Biochemist: This site mixes exposed leucine, valine and tyrosine side chains with acidic glutamates and polar loops, so a binder has to cover greasy surface without stranding charged or polar groups. The target is a gamma-glutamylcyclotransferase AIG2-like domain-containing protein from Pseudonocardiaceae.

The target sequence, possibly a single domain, is: MAGVSDRIAVYGTLQHGATAWQLLAPLVVGPAVPTWLPGALYDTANGYPALKLGEDSRVPAQVFRLHDPERAWPVLDEYEGPEYERRRIELDGEPCWVYAWRGPVSGMSPLPHGWP

The starting minibinder, of 90 residues, is: SELEEILERNSPKAEKIKEFAKEFGENGKLKKALAKLDEPSDYPNFIKAVAKSRRKLKELFPYFSPEERKKLQDELIKAGIKEYEKRKSQ

Backbone model:
């Protein structure tokens, strides 16, 4: 029971109001909950951002609950692909999952105010 | 449209946009593949098709500016969403 989360944090193109929202919408229930992720965000220059988790900064994000997490996680893993790793973090005392960039961010421009 | 103007110039970039249109346009391979899914509500297979198309699109990125890469990715996602919604309503 503890350790299985149905919460996803999104910070880029999958956010409500962003260009890929309609891909996430069928997988979630309830409203977006605005939040801050511990880390920094970078522009990959490919139309999507790279998140590096950390404690020195924060990234604006949205938290959603997945309707059917056992079916949703494999789908989201396939969509995000090998450039990202699904990481477990703690937000407001509860588990939450987020896709964090695996590779280096050298050469990428920082996004100090989040994904536009 | 800006894409149509690029194609009229018959440049190397225009060749790559033609490749994009073959994969992701109104009569492209993505829409044809999505139309063959057995059930319109089979969302996992829809997302897998979109993900595969995104990986193919990234192979074209060296030919485009950052702004163009964003536009191409947005067009791919719009095409996928449009096809999914079309099948849902049939």
């Amino acid at each position: 029971m503890a350790g299985v989360s149905d919460r996803i944090a999104v910070y880029g193109t999958l956010q409500h109001g962003a260009t890929a929202w309609q891909l996430l919408a069928p997988l979630v229930v309830g409203p977006a909950v605005p939040t801050w992720l511990p880390g920094a965000l970078y522009d990959t220059a490919n139309g999507y951002p790279a998140l590096k988790l950390g404690e020195d900064s924060r990234v604006p994000a949205q938290v959603f609950r997945l309707h059917d997490p056992e079916r949703a996680w494999p789908v989201l893993d396939e969509y995000e692909g090998p450039e990202y790793e699904r990481r477990r973090i703690e937000l407001d005392g509860e588990p939450c999952w987020v896709y964090a960039w695996r590779g280096p961010v050298s050469g990428m421009s920082p996004l100090p105010h989040g994904w536009p | 449209s800006e894409l149509e103007e690029i194609l009229e110039r018959n440049s190397p970039k225009a060749e790559k946009i033609k490749e994009f249109a073959k994969e992701f346009g109104e009569n492209g391979k993505l829409k044809k593949a999505l139309a063959k899914l057995d059930e319109p509500s089979d969302y996992p297979n829809f997302i897998k098709a979109v993900a595969k198309s995104r990986r193919k699109l990234k192979e074209l990125f060296p030919y485009f500016s950052p702004e163009e890469r964003k536009k191409l990715q947005d067009e791919l996602i719009k095409a996928g969403i449009k096809e999914y919604e079309k099948r849902k309503s049939q």

How do they meet?

Structural biologist: All the structures and binding effects here are computed predictions, not experimental findings. The binder's fourth helix runs past target L23, V75, E78 and Y79, while its fifth meets target loop residues such as T19, A20 and G47.

Biochemist: Each round makes substitutions in the best design so far. Can you tell me whether Y43D improves or worsens binding?

Structural biologist: It is predicted to worsen it greatly. Binder Y43, in helix 4, lies against target P26 and L27 and hydrogen-bonds to the backbone of target L23. With aspartate, no reliable binding arrangement emerges. A short, charged side chain probably suits that nonpolar patch poorly.

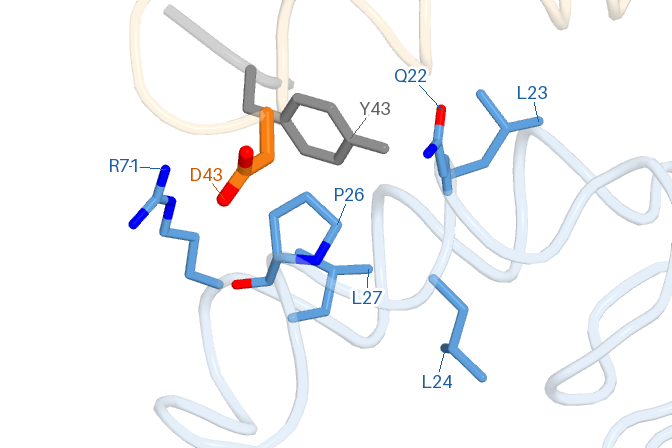
Y43D near target L23, P26 and L27, with the old side chain gray, the new one orange and target residues blue. Dashes in these pictures mark polar contacts in a single prediction; the text goes by what most predictions agree on, which may be fewer bonds.

Biochemist: Does R54Y+I81L confer improved recognition of the target?

Structural biologist: No, predicted recognition is far worse. Binder R54, in helix 4, rests on target Y79 and hydrogen-bonds to its backbone. Tyrosine touches target A20 and Y79 but lacks that bond. In helix 5, leucine loses the steady contact of I81 with target Q22 and L23. The binder also shifts, and neither substitution can be blamed alone.

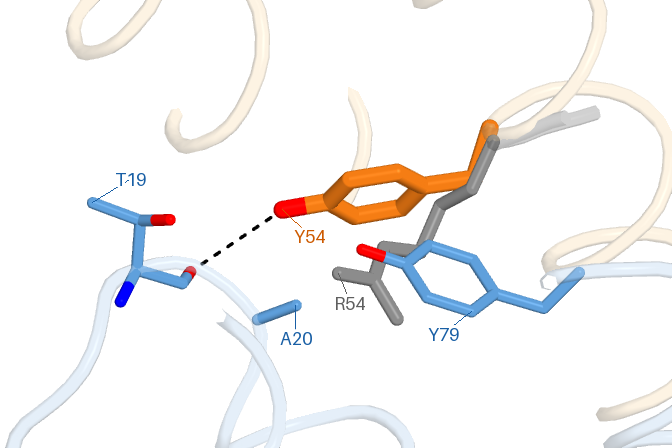
R54Y near target T19, A20 and Y79, with the old binder superimposed on the new pose.

Biochemist: And F46G: good idea or bad idea for binding?

Structural biologist: Neither, really. Predicted binding holds steady, and F46 stays. This helix 4 ring sits against target L23, which glycine only grazes, and binder Y43 loses its hydrogen bond in the variant. Neither interaction seems essential here.

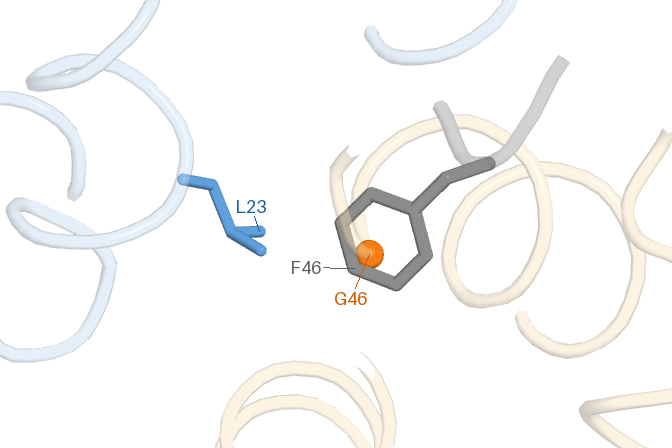
F46G beside target L23, with the old binder superimposed on the new pose.

Biochemist: Should Y43F+Q73R bind worse than the best design so far?

Structural biologist: Yes, far worse in the prediction, with no dependable placement. Phenylalanine removes the hydroxyl of binder Y43. Arginine adds length and charge in helix 5, where Q73 touches target Y48 and hydrogen-bonds to the backbone of target G47. Either change, or both, could be responsible.

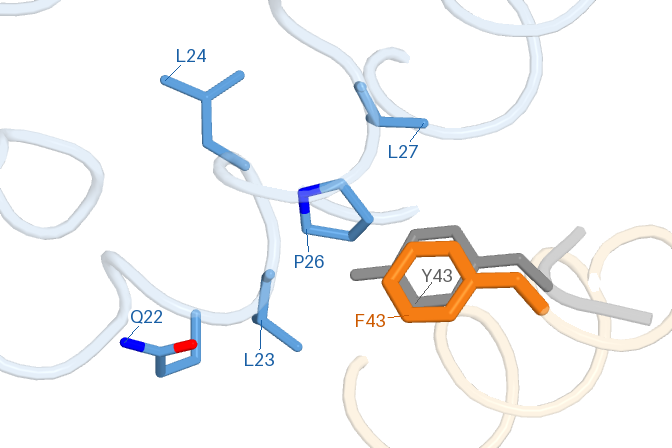
Y43F near target L23, P26 and L27.

Biochemist: Does R54D improve or worsen binding?

Structural biologist: It worsens predicted binding sharply, leaving no trustworthy complex. Aspartate is probably too short to reach the backbone of target Y79 as arginine does, and it brings negative charge toward an acidic stretch.

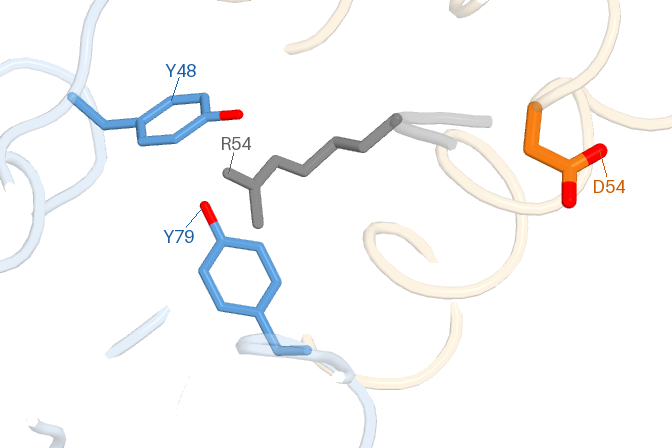
R54D near target Y48 and Y79, with the variant superimposed on the earlier pose.

Biochemist: Does K48L give better recognition?

Structural biologist: Yes, predicted recognition improves, and K48L is carried forward. Both side chains lie against target E78 from helix 4. The lysine has no salt bridge there, so leucine may simply suit the glutamate's carbon stem better. Elsewhere, binder I47 trades target Y79 for L27, and binder R55 gains a hydrogen bond to the E78 backbone, while binder K58 and Q73 lose hydrogen bonds. That mixture leaves the cause uncertain.

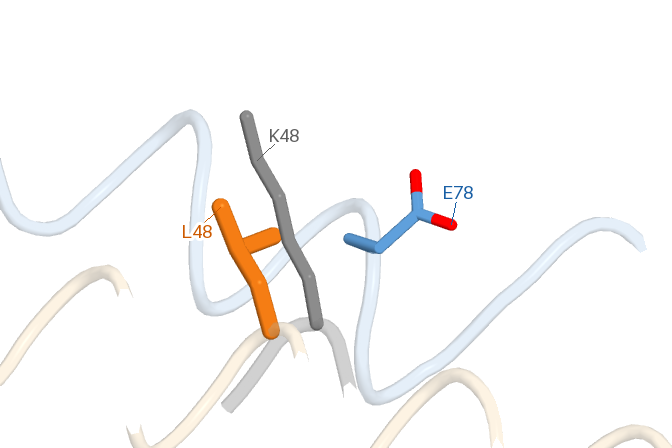
K48L beside target E78.

Biochemist: Is F61H a good or bad idea for binding?

Structural biologist: Bad idea; predicted binding drops steeply. Binder F61, in helix 4, leans on target N46, and with histidine the binder has no convincing placement. The smaller, more polar ring may cover that loop less well.

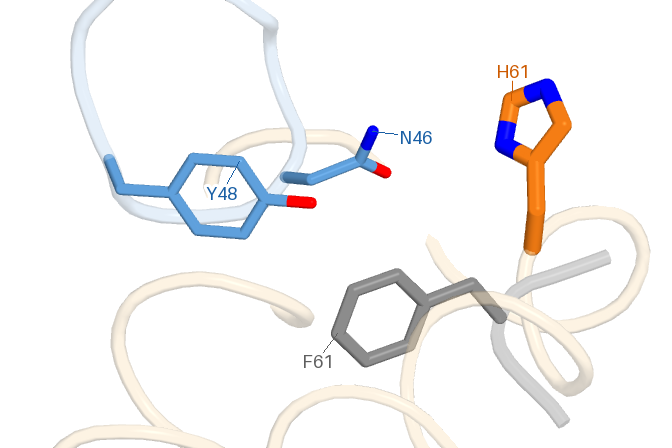
F61H near target N46 and Y48.

Biochemist: Would you expect R54M to bind worse than the best design so far?

Structural biologist: Yes, it is expected to be much worse, with no reliable docking. Methionine is long and flexible, but its side chain cannot donate a hydrogen bond to the backbone of target Y79. Merely avoiding negative charge is apparently insufficient; arginine's reach and charged tip may both matter.

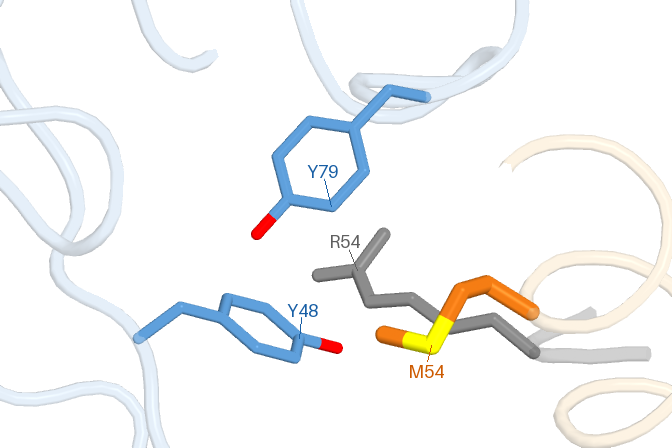
R54M near target Y48 and Y79.

Biochemist: Can you tell me whether P44L helps or hurts binding?

Structural biologist: Neither; it looks neutral in the prediction, so proline stays. Binder P44, in helix 4, touches target V75. Leucine keeps that contact and adds target R71, while binder L48 also reaches V75. Extra contact need not bring an advantage.

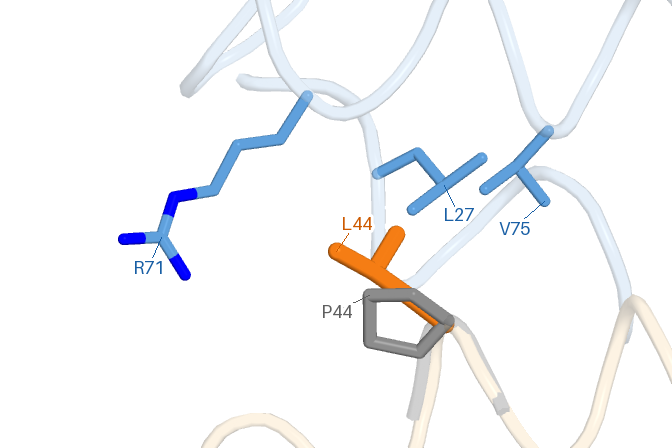
P44L near target L27, R71 and V75.

Biochemist: Does R69L improve recognition?

Structural biologist: No, modelled recognition is far poorer, and the binder's position becomes uncertain. From helix 5, R69 hydrogen-bonds to target N46 and the backbone of target A45, and also rests against N46. Leucine probably lacks the reach and polarity for this loop.

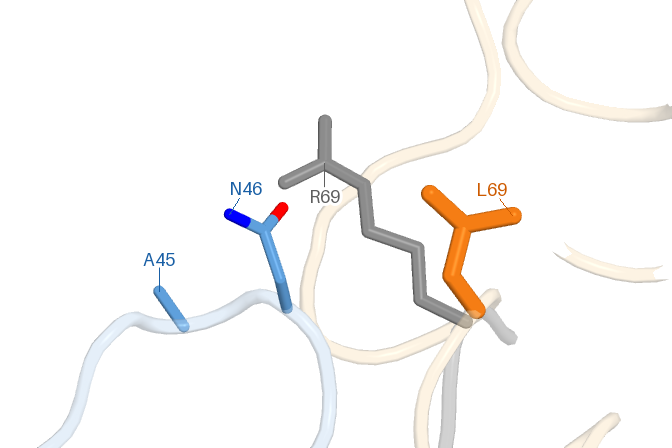
R69L near target A45 and N46.

Biochemist: What about S53D: good idea or bad?

Structural biologist: Bad; computed binding falls a long way, with no credible complex. Binder S53 has no steady target contact, so contacts don't explain this. Aspartate might destabilize helix 4 or disturb the neighbouring R54.

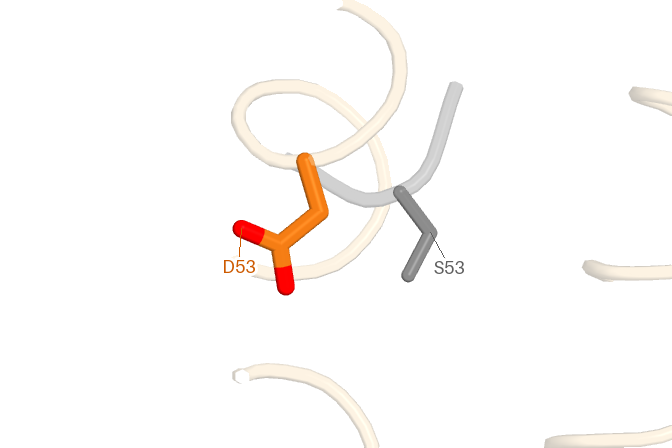
S53D, with the variant superimposed on the earlier pose and no target residue near enough to draw.

Biochemist: Should K58H+F61M bind worse than the best design so far?

Structural biologist: Yes, far worse by prediction, and it cannot be placed reliably. Binder K58, in helix 4, lies along target Y48 and forms a salt bridge with target E83. Histidine, shorter and mostly neutral, is unlikely to preserve that bridge. But the ring against target N46 goes too, so the effects are entangled.

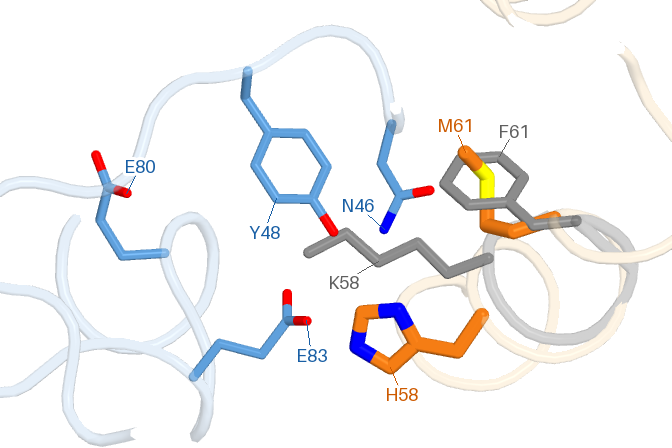
K58H+F61M near target N46, Y48 and E83, with the variant superimposed on the earlier pose.

Biochemist: Does L48V+P66V strengthen or weaken binding?

Structural biologist: It is predicted to weaken it greatly. Yet binder position 48 still touches target E78, and position 66, in helix 5, still touches target A45, so the contacts offer no explanation. Valine's branching is unfavorable in helices, which might matter at either position.

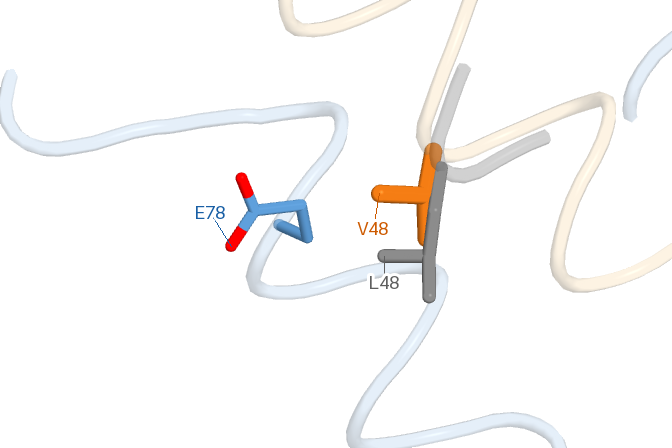
L48V beside target E78.

Biochemist: Does L34A confer better recognition?

Structural biologist: Yes, predicted recognition improves, and L34A joins K48L. Neither side chain at this helix 3 position steadily touches the target. Elsewhere, the backbone of binder S41 gains a hydrogen bond to target R71, binder P44 reaches R71, and binder I47 trades target L27 for L23. Binder R55 loses its hydrogen bond to the target backbone. The smaller residue may let helix 4 settle differently.

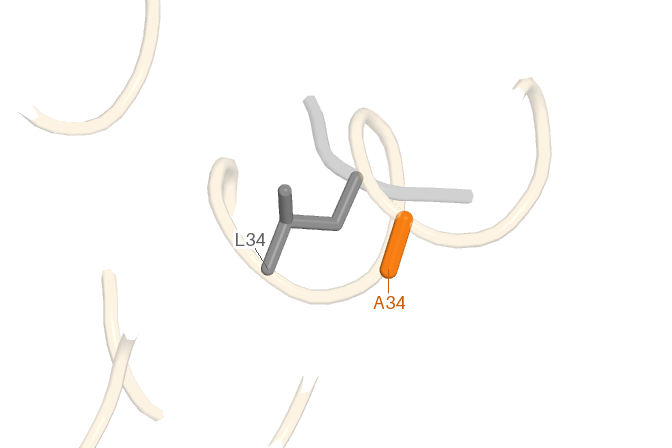
L34A, with no target residue near enough to draw.

Biochemist: R54W+I81N: good idea or bad idea?

Structural biologist: Bad idea; predicted binding plunges, with no dependable arrangement. Tryptophan probably cannot reproduce arginine's bond to the backbone of target Y79, and asparagine puts a polar group where isoleucine meets target Q22 and L23. Their shares of the loss are unknown.

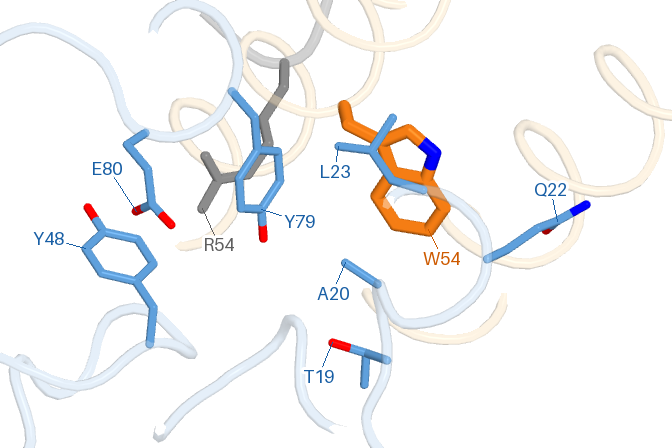
R54W with surrounding target residues including A20, L23, Y48 and Y79.

Biochemist: Is K58M+F61M likely to bind worse than the best design so far?

Structural biologist: Yes, it is predicted to be far worse. The methionines preserve packing against target Y48 and N46, but the salt bridge to target E83 disappears, as does the contact of binder R55 with target P82. That suggests the lysine's charge matters, though F61M accompanies both K58 substitutions and could itself be harmful.

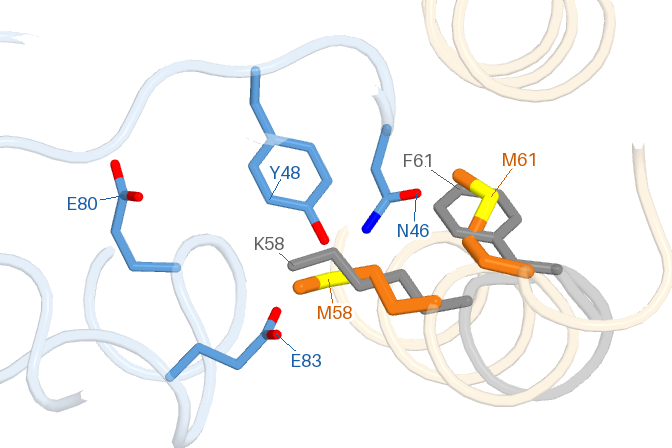
K58M+F61M near target N46, Y48 and E83.

Biochemist: Can you tell me whether P12G+Q73N improves or worsens binding?

Structural biologist: It improves predicted binding, and both are kept. Binder position 12, in helix 1, has no steady target contact before or after. Going into this round, binder Q73 hydrogen-bonds to the backbone of target N46 and G47; the shorter asparagine gives up those bonds but stays against target Y48. The contacts don't account for the gain, and neither substitution can take sole credit.

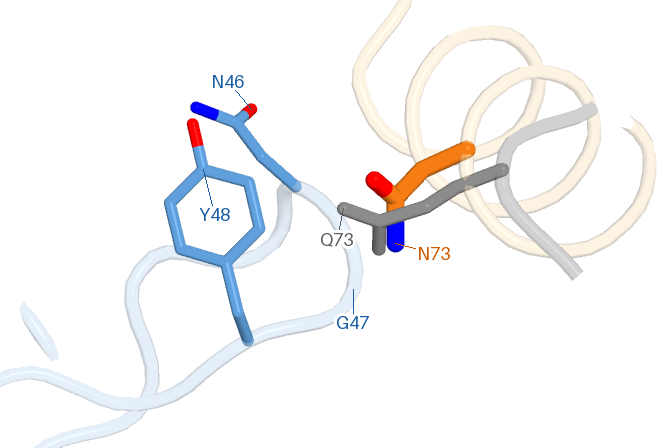
Q73N near target N46, G47 and Y48.

Biochemist: Does G80A improve recognition of the target?

Structural biologist: Yes, modelled recognition improves, and it is kept. Glycine and alanine both just brush target L23 from helix 5. Binder P44 gains contact with target V75, while binder K52 and R55 lose packing against target E78, and R55 also against target G81. Alanine favors helices more than glycine does, so a steadier helix is a plausible reason.

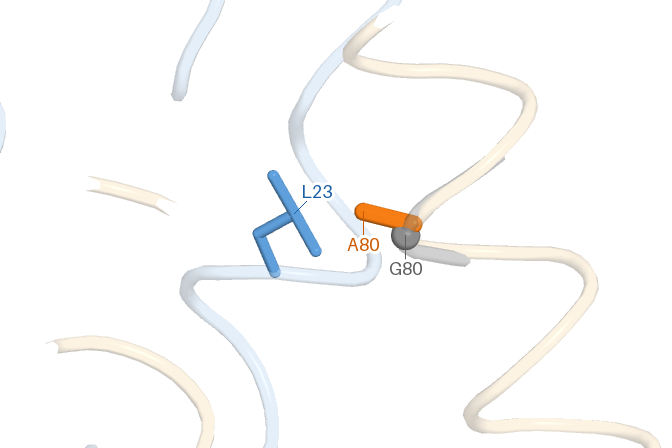
G80A beside target L23.

Biochemist: Which design comes out best overall?

Structural biologist: The one carrying P12G+L34A+K48L+Q73N+G80A. It is predicted to bind far better than the start, and its interface is modelled with confidence.

Its sequence is: SELEEILERNSGKAEKIKEFAKEFGENGKLKKAAAKLDEPSDYPNFILAVAKSRRKLKELFPYFSPEERKKLNDELIKAAIKEYEKRKSQ

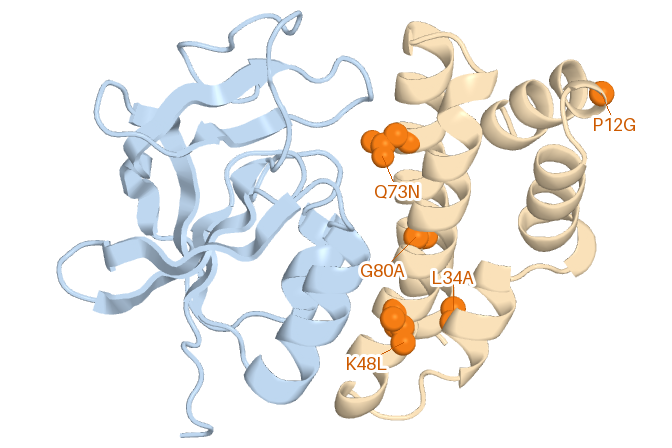
The whole final complex, with the target pale blue, the binder pale orange and side chains that differ from the start as orange spheres.

Biochemist: So what does this target want from a binder?

Structural biologist: The predictions favor nonpolar cover for target L23, P26, L27 and V75, supplied by binder Y43, P44, I47 and I81, with leucine at 48 against target V75 and E78. Along the acidic stretch they favor long, positive side chains, most clearly binder R54 at the backbone of target Y79. Binder R55 and K58 pair with target E78 and E83, though neither is tested alone. At the target loop around N46 and Y48, they favor binder F61 and R69 and accommodate an amide at 73.

They also favor alanine at binder positions 34 and 80, which make little or no target contact, while 44 and 46 tolerate the changes tried. They argue against aspartate at 43 or 53, histidine at 61, leucine at 69, valines at 48 and 66 together, and every replacement tried for R54.